Minibinder design against a Mycoplasmatota HNH nuclease domain-containing protein

This site asks one binder to handle two kinds of chemistry. The target, an HNH nuclease domain-containing protein from Mycoplasmatota, presents aromatic side chains beside strands rich in aspartate and glutamate. Covering the rings shields them from water, but any charged or polar group buried along the way needs a new partner. All structures and outcomes here come from computational prediction, not from experiment.

Target sequence: MALINQKKAMEIWEFWLGNKTEDKDFAGRRIVKSAYNVRNSVCGWNIDHLIPITKGGKTTYGNCYPINIKTNEIKADQTTWTDNNTRWQVQKIEPTEYENSDGSTSLVKTYNYIPIDQD

Starting binder: SSAEAASAQREAGLEFMLRRSKLEFEFAMKLIGSKKKVSRALQRRRIKRAGKILRRIRRVRPALGRHRRRARRARRQ

In silico complex, binder last:
Amino acid sequence: MALINQKKAMEIWEFWLGNKTEDKDFAGRRIVKSAYNVRNSVCGWNIDHLIPITKGGKTTYGNCYPINIKTNEIKADQTTWTDNNTRWQVQKIEPTEYENSDGSTSLVKTYNYIPIDQD
Amino acid sequence: SSAEAASAQREAGLEFMLRRSKLEFEFAMKLIGSKKKVSRALQRRRIKRAGKILRRIRRVRPALGRHRRRARRARRQ
């Protein structure tokens, strides 16, 4: 179970959110970049492993995303869960290919949060 | 209300999927358009993957629109 340090967390933020200083996570809860791991903040966030490390998930851009600390507490290590009467599931999508800073490329398995209930 | 919260979260989820898919498509198109020489097989795989991402975008964008219209109608009650 690898801990993600602040430097890595900021790299993941910038990969998915660019230069934004705030956004909403997949469940609609606010995240503010400067509030990394601020647990007593309503906008505190950390990095979620979509497939948890305990279930074989890897620390890659395709399996990591910034989410609000409360969203992360509700999801925990589940790959199917309920949040505010929405049923969620982690599903694999097309892999992500991207250019590294040294000019090489990486291809990573990629996952997404899918609302799967009714309607 | 819990129904309003669920509707807002579903909208956020669709928006997230669309935004992330657009970024993934941009990554793919940048590599396809690169001047760096790659094998024909690798280029074909990149084009095929970009096509799959584009089809996902074409599925999600209307779904988000339908959800927003449904949510707007529900609020007018």

The 77-residue binder meets the target with two helices and the loop between them. Each mutant is compared with the parent sequence, meaning the best design up to that point.

1. K22->L changes a helix 1 lysine that has no stable contact with the target. The mutant is predicted to bind just like the parent sequence and is not kept. Leucine finds no partner either, which suggests that this position contributes little to the interface.

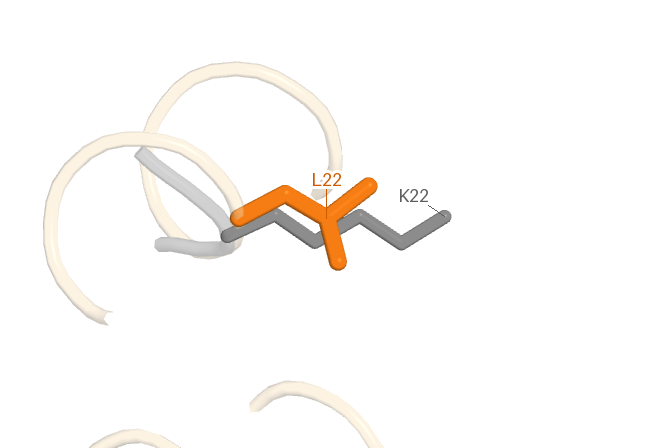
K22->L, with the old side chain gray and the new one orange; target residues, blue in close-ups, are too distant to appear here. Throughout, dashed lines are the polar contacts of just the one model drawn; the discussion ignores those that don't recur across predictions.

2. A12->I enlarges a helix 1 alanine that grazes target D25, F26, A27 and G28. Predicted binding deteriorates, so alanine stays. Isoleucine rests against target A27, but the hydrogen bonds from binder Q9 to target D83 and from binder G13 to target F26 disappear. The branched side chain probably props the helix away from the surface.

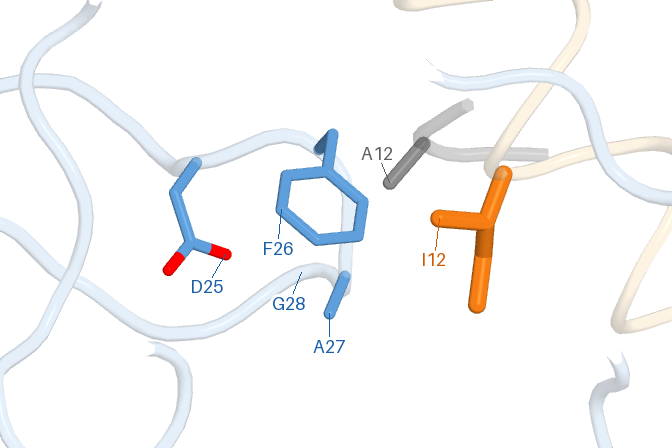
A12->I beside target D25, F26, A27 and G28.

3. R10->H replaces a helix 1 arginine that lies against target P115 and forms a salt bridge with D117. The change is computed to be neutral and is set aside. Histidine keeps the P115 contact and reaches target Q118 without the bridge, so that charge pair appears dispensable.

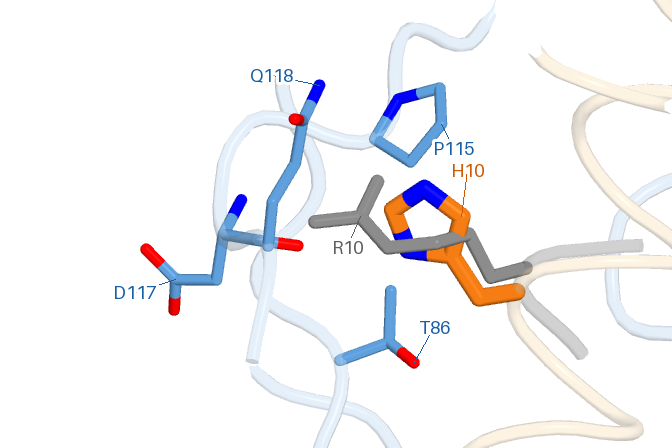
R10->H with target T86, P115, D117 and Q118.

4. L23->M alters a helix 1 leucine that touches target W16. The variant is expected to bind about as strongly as the parent sequence, which is retained. Methionine meets the same tryptophan, so a flexible nonpolar chain of similar size seems able to do the same job.

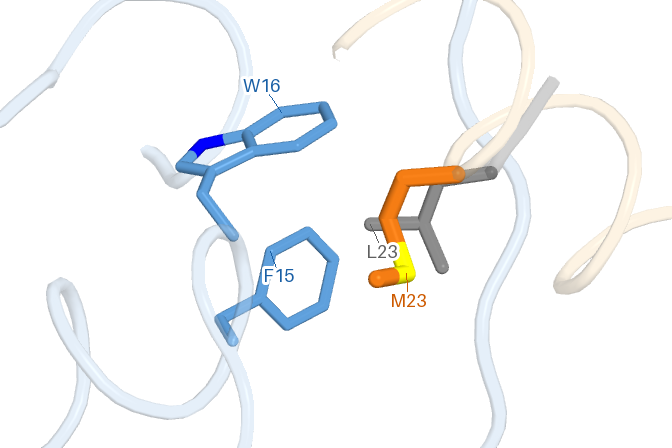
L23->M next to target F15 and W16.

5. R49->Y removes a helix 2 arginine that lies across target P95 and E97 and pairs with the charge of E97. Modelled binding strength is far lower than for the parent sequence, and the change is dropped. The mutant cannot be placed reliably on the target, so its contacts are unknown. Loss of the salt bridge is a plausible cause.

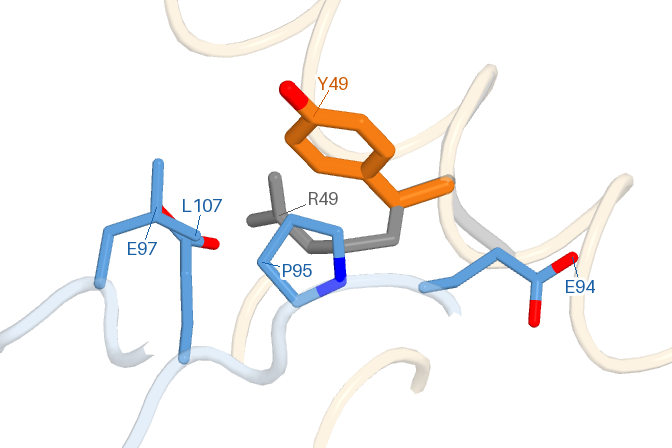
R49->Y with target E94, P95, E97 and L107.

6. F27->Y adds a hydroxyl to a helix 1 ring that touches target F15, T96 and Y98. With tyrosine in place, the binder is predicted to underperform the parent sequence, which stands. The ring keeps target Y98, meets E97 and hydrogen-bonds to the E99 backbone, but leaves F15 and T96. The new bond may not repay the move away from F15.

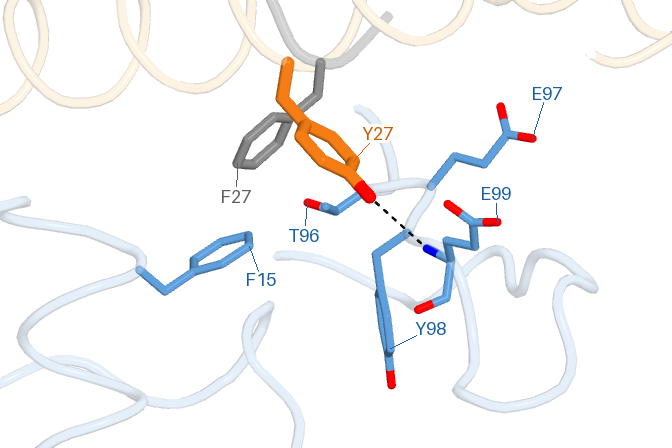
F27->Y among target F15, T96, E97, Y98 and E99.

7. K52->N shortens a helix 2 lysine that leans on target E94 without a salt bridge. This binder is predicted to hold the target much as the parent sequence does and is not adopted. Asparagine keeps the contact and adds a hydrogen bond to E94, which may be worth little more than the bonds to water it replaces.

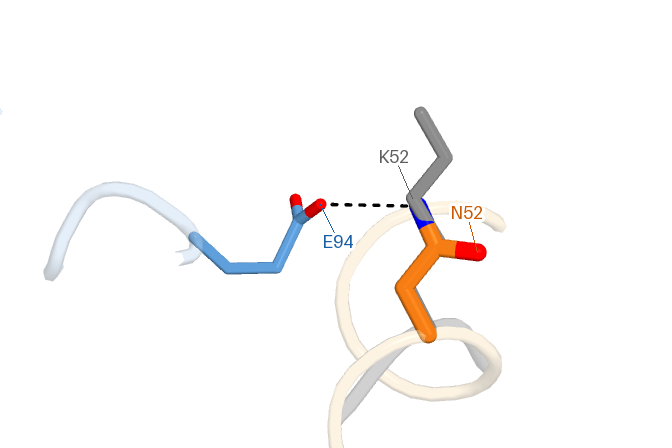
K52->N beside target E94.

8. L23->F puts a ring in place of the leucine that meets target W16. Computed binding deteriorates sharply, and leucine stays. Phenylalanine touches both target F15 and W16, but binder E24, F27 and R46 lose their close fit with target W16, T96 and E97, respectively. Since methionine is tolerated, the rigid bulk of the ring probably displaces its neighbours.

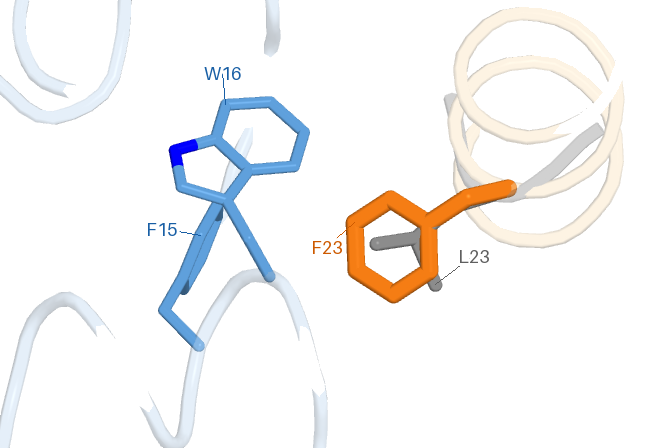
L23->F next to target F15 and W16.

9. K36->L replaces the loop lysine that forms a salt bridge with target E99 and a hydrogen bond to the G103 backbone. In the prediction, the change appears to compromise binding, and it is discarded. Leucine makes no lasting contact, presumably because a hydrocarbon side chain can serve neither polar partner.

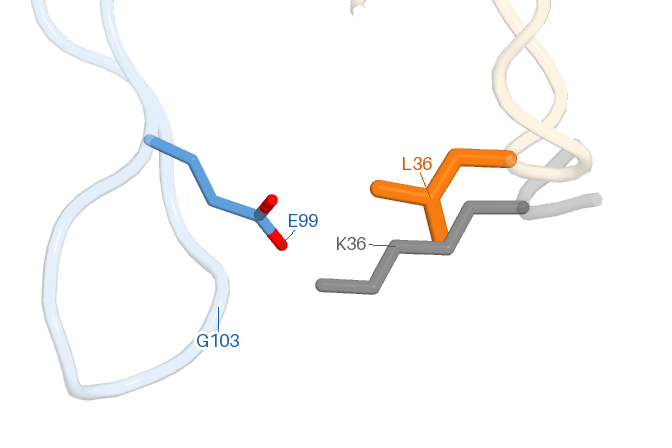
K36->L with target E99 and G103.

10. L31->V trims a helix 1 leucine that rests on target E97. The variant probably binds as strongly, according to the prediction, and the parent sequence is unchanged. Valine touches target E97 and Y98, while the bridges from binder R10 to target D117 and binder K36 to target E99 lapse. A smaller aliphatic group seems sufficient, and the K36 bridge alone may not explain the value of that lysine.

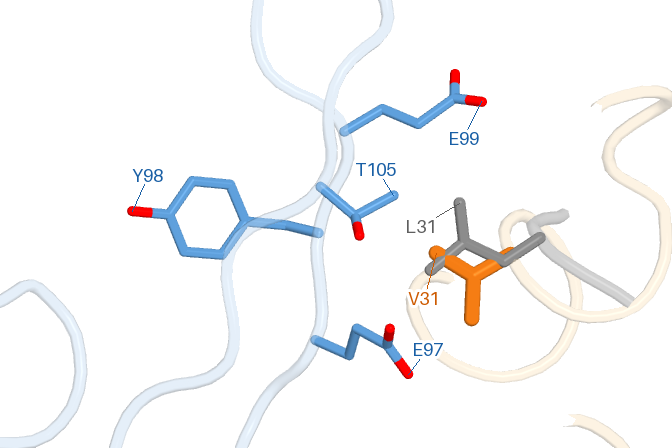
L31->V with target E97, Y98, E99 and T105.

11. R46->I removes a helix 2 arginine that lies along target E97 and forms a salt bridge with it. Predicted binding strength is far below that of the parent sequence, so arginine stays. No dependable binding arrangement emerges. The likely reason is that short, nonpolar isoleucine leaves the glutamate short of a countercharge.

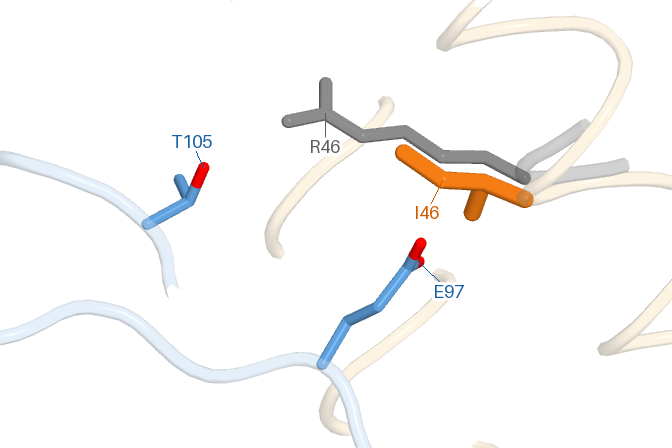
R46->I near target E97 and T105.

12. R46->Y exchanges the same partner of target E97 for an aromatic residue with a polar tip. With tyrosine in place, the binder is expected to fall far short of the parent sequence, which is kept. Its position on the target is again uncertain. Taken with isoleucine, this suggests that bulk or a hydroxyl cannot replace the charge and reach of arginine.

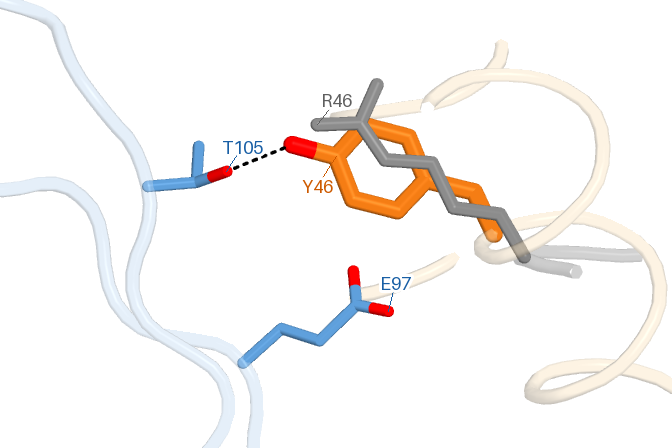
R46->Y near target E97 and T105.

13. K30->Y changes a helix 1 lysine that only brushes target E99. The mutant is predicted to bind more loosely and is not kept. Tyrosine gains a hydrogen bond to E99, so the contacts do not explain the result. Lysine may offer a longer-range attraction to this acidic stretch.

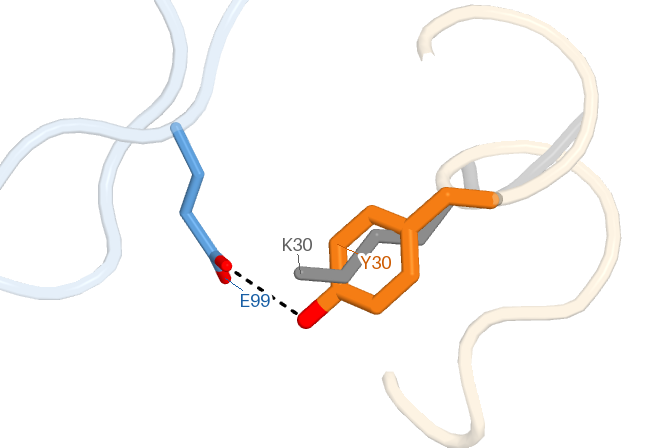
K30->Y beside target E99.

14. G13->L adds a side chain where the backbone of helix 1 hydrogen-bonds to the backbone of target F26. Modelled binding deteriorates, and glycine stays. Leucine reaches target W88 and P115, but the backbone bond goes and binder Q9 lets go of target D83. As at binder position 12, extra bulk seems to prevent a close approach.

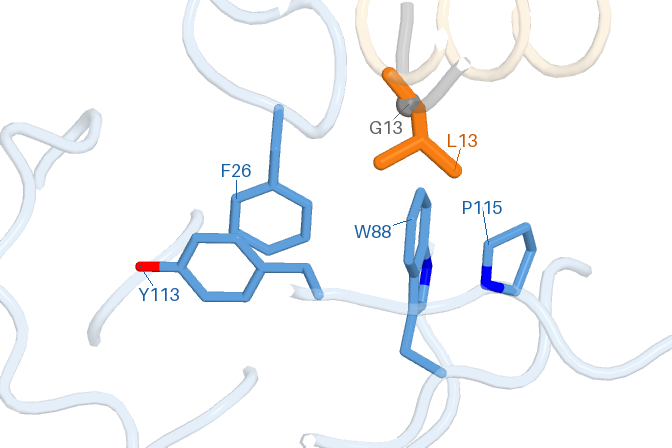
G13->L among target F26, W88, Y113 and P115.

15. R70->D reverses the charge of a helix 2 residue in marginal contact with target D119. The change appears neutral for predicted binding and is left out. Aspartate has no persistent partner; elsewhere, binder S2 gains a hydrogen bond to target N85 and binder R10 loses its bridge to target D117. The position is probably too peripheral for its charge to matter much.

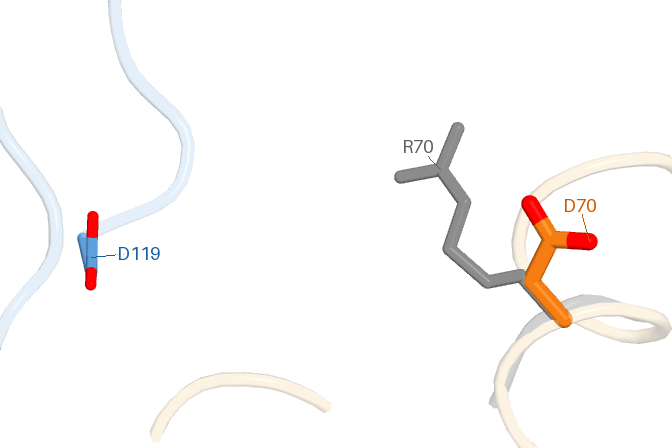
R70->D near target D119.

16. L31->Y enlarges the leucine that sits against target E97. The variant is expected to bind less strongly, so the parent sequence stands. Tyrosine spans target E97, Y98 and E99 and hydrogen-bonds to the E99 backbone, while binder E24 leaves target W16 and binder R10 loses its salt bridge. Given that valine is tolerated, fitting the ring may shift helix 1 unfavourably.

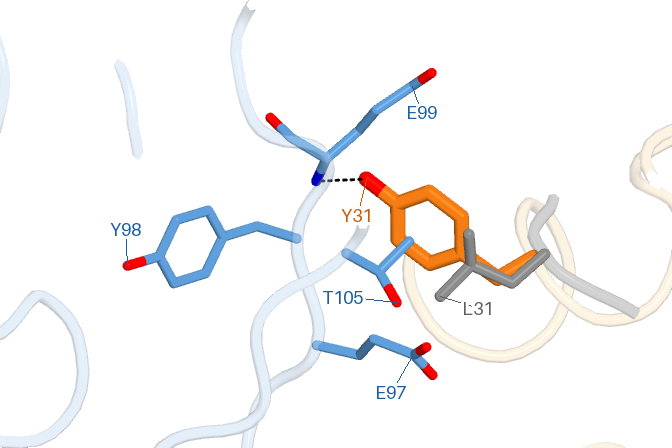
L31->Y with target E97, Y98, E99 and T105.

17. F27->R puts a long cationic side chain in place of the ring that touches target F15, T96 and Y98. Computed binding strength is higher, and this mutant becomes the parent sequence. Arginine lies against target F15 and hydrogen-bonds to its backbone. That anchor, which tyrosine does not make, may explain the gain, perhaps helped by the acidic surroundings. Binder R19 and R20 also rearrange their contacts, but they do the same in the neutral L31->V mutant.

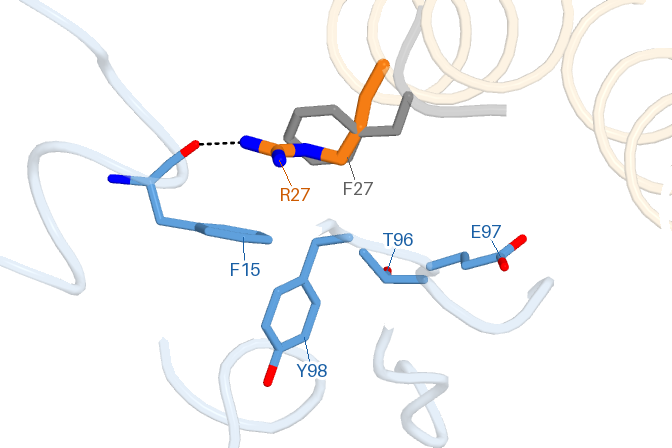
F27->R among target F15, T96, E97 and Y98.

18. E24->N, made with binder R27 now present, replaces a helix 1 glutamate that touches target W16. With asparagine in place, the binder is predicted to outbind the parent sequence, and the change is carried forward. Asparagine keeps W16 and also meets target T96, forming a hydrogen bond with it. Binder M17 settles against target I114, and binder R49 against target E97. Both the new bond and the removal of a negative charge near an acidic strand may contribute.

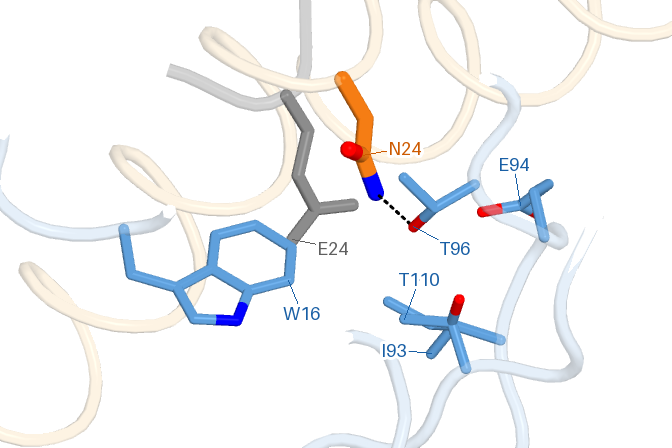
E24->N with target W16, I93, E94, T96 and T110.

19. L23->M changes the leucine on target W16 again, now alongside binder N24 and R27. The mutant is predicted to bind just like the parent sequence, so leucine remains. Methionine still touches W16, while binder M17 loses contact with target P115. The two aliphatic residues seem interchangeable in this setting too.

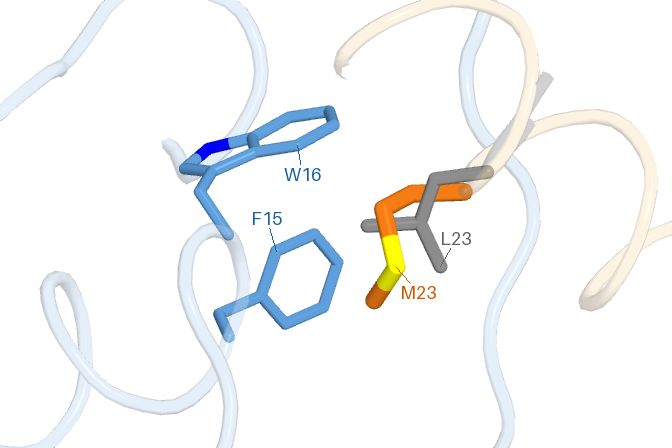
L23->M beside target F15 and W16.

The best design overall is E24->N/F27->R. It is predicted to bind far better than the starting binder, and its interface is modelled with confidence.

Final sequence: SSAEAASAQREAGLEFMLRRSKLNFERAMKLIGSKKKVSRALQRRRIKRAGKILRRIRRVRPALGRHRRRARRARRQ

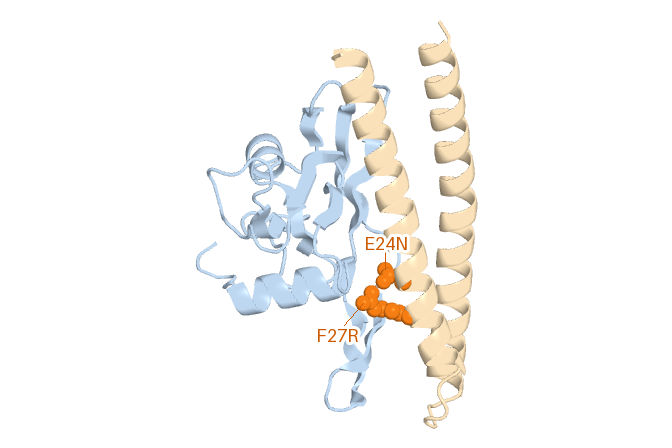
The final complex, with the target pale blue, the binder pale orange and the side chains changed by E24->N/F27->R as orange spheres.

The predictions favor a binder that faces the target's acidic stretch with long, positive side chains. Binder R46 and R49 both pair with target E97, and every replacement tried there carries a large predicted cost. Lysine is preferred over leucine at binder position 36 and over tyrosine at 30, both near target E99. The charges at binder positions 10, 22, 52 and 70 seem to matter much less.

Around target F15 and W16, the predictions favor a medium aliphatic residue at binder position 23, asparagine at 24 to hydrogen-bond with target T96, and arginine at 27 to reach the target F15 backbone. Binder position 31 takes leucine or valine. Small residues at binder positions 12 and 13 appear to preserve the backbone bond to target F26 and the bond from binder Q9 to target D83. The modelled interface also includes binder F16 among target F26, Y65 and Y113, binder R20 against target W16, and binder R56 paired with target E94, though no mutant tests these.

The changes to avoid, by these predictions, are removing the arginines that face target E97, adding bulk at binder positions 12 or 13, and introducing phenylalanine at 23 or tyrosine at 27, 30 or 31. Several of these larger side chains gain local contacts and still lower predicted binding, so a new contact has to be weighed against what it disturbs.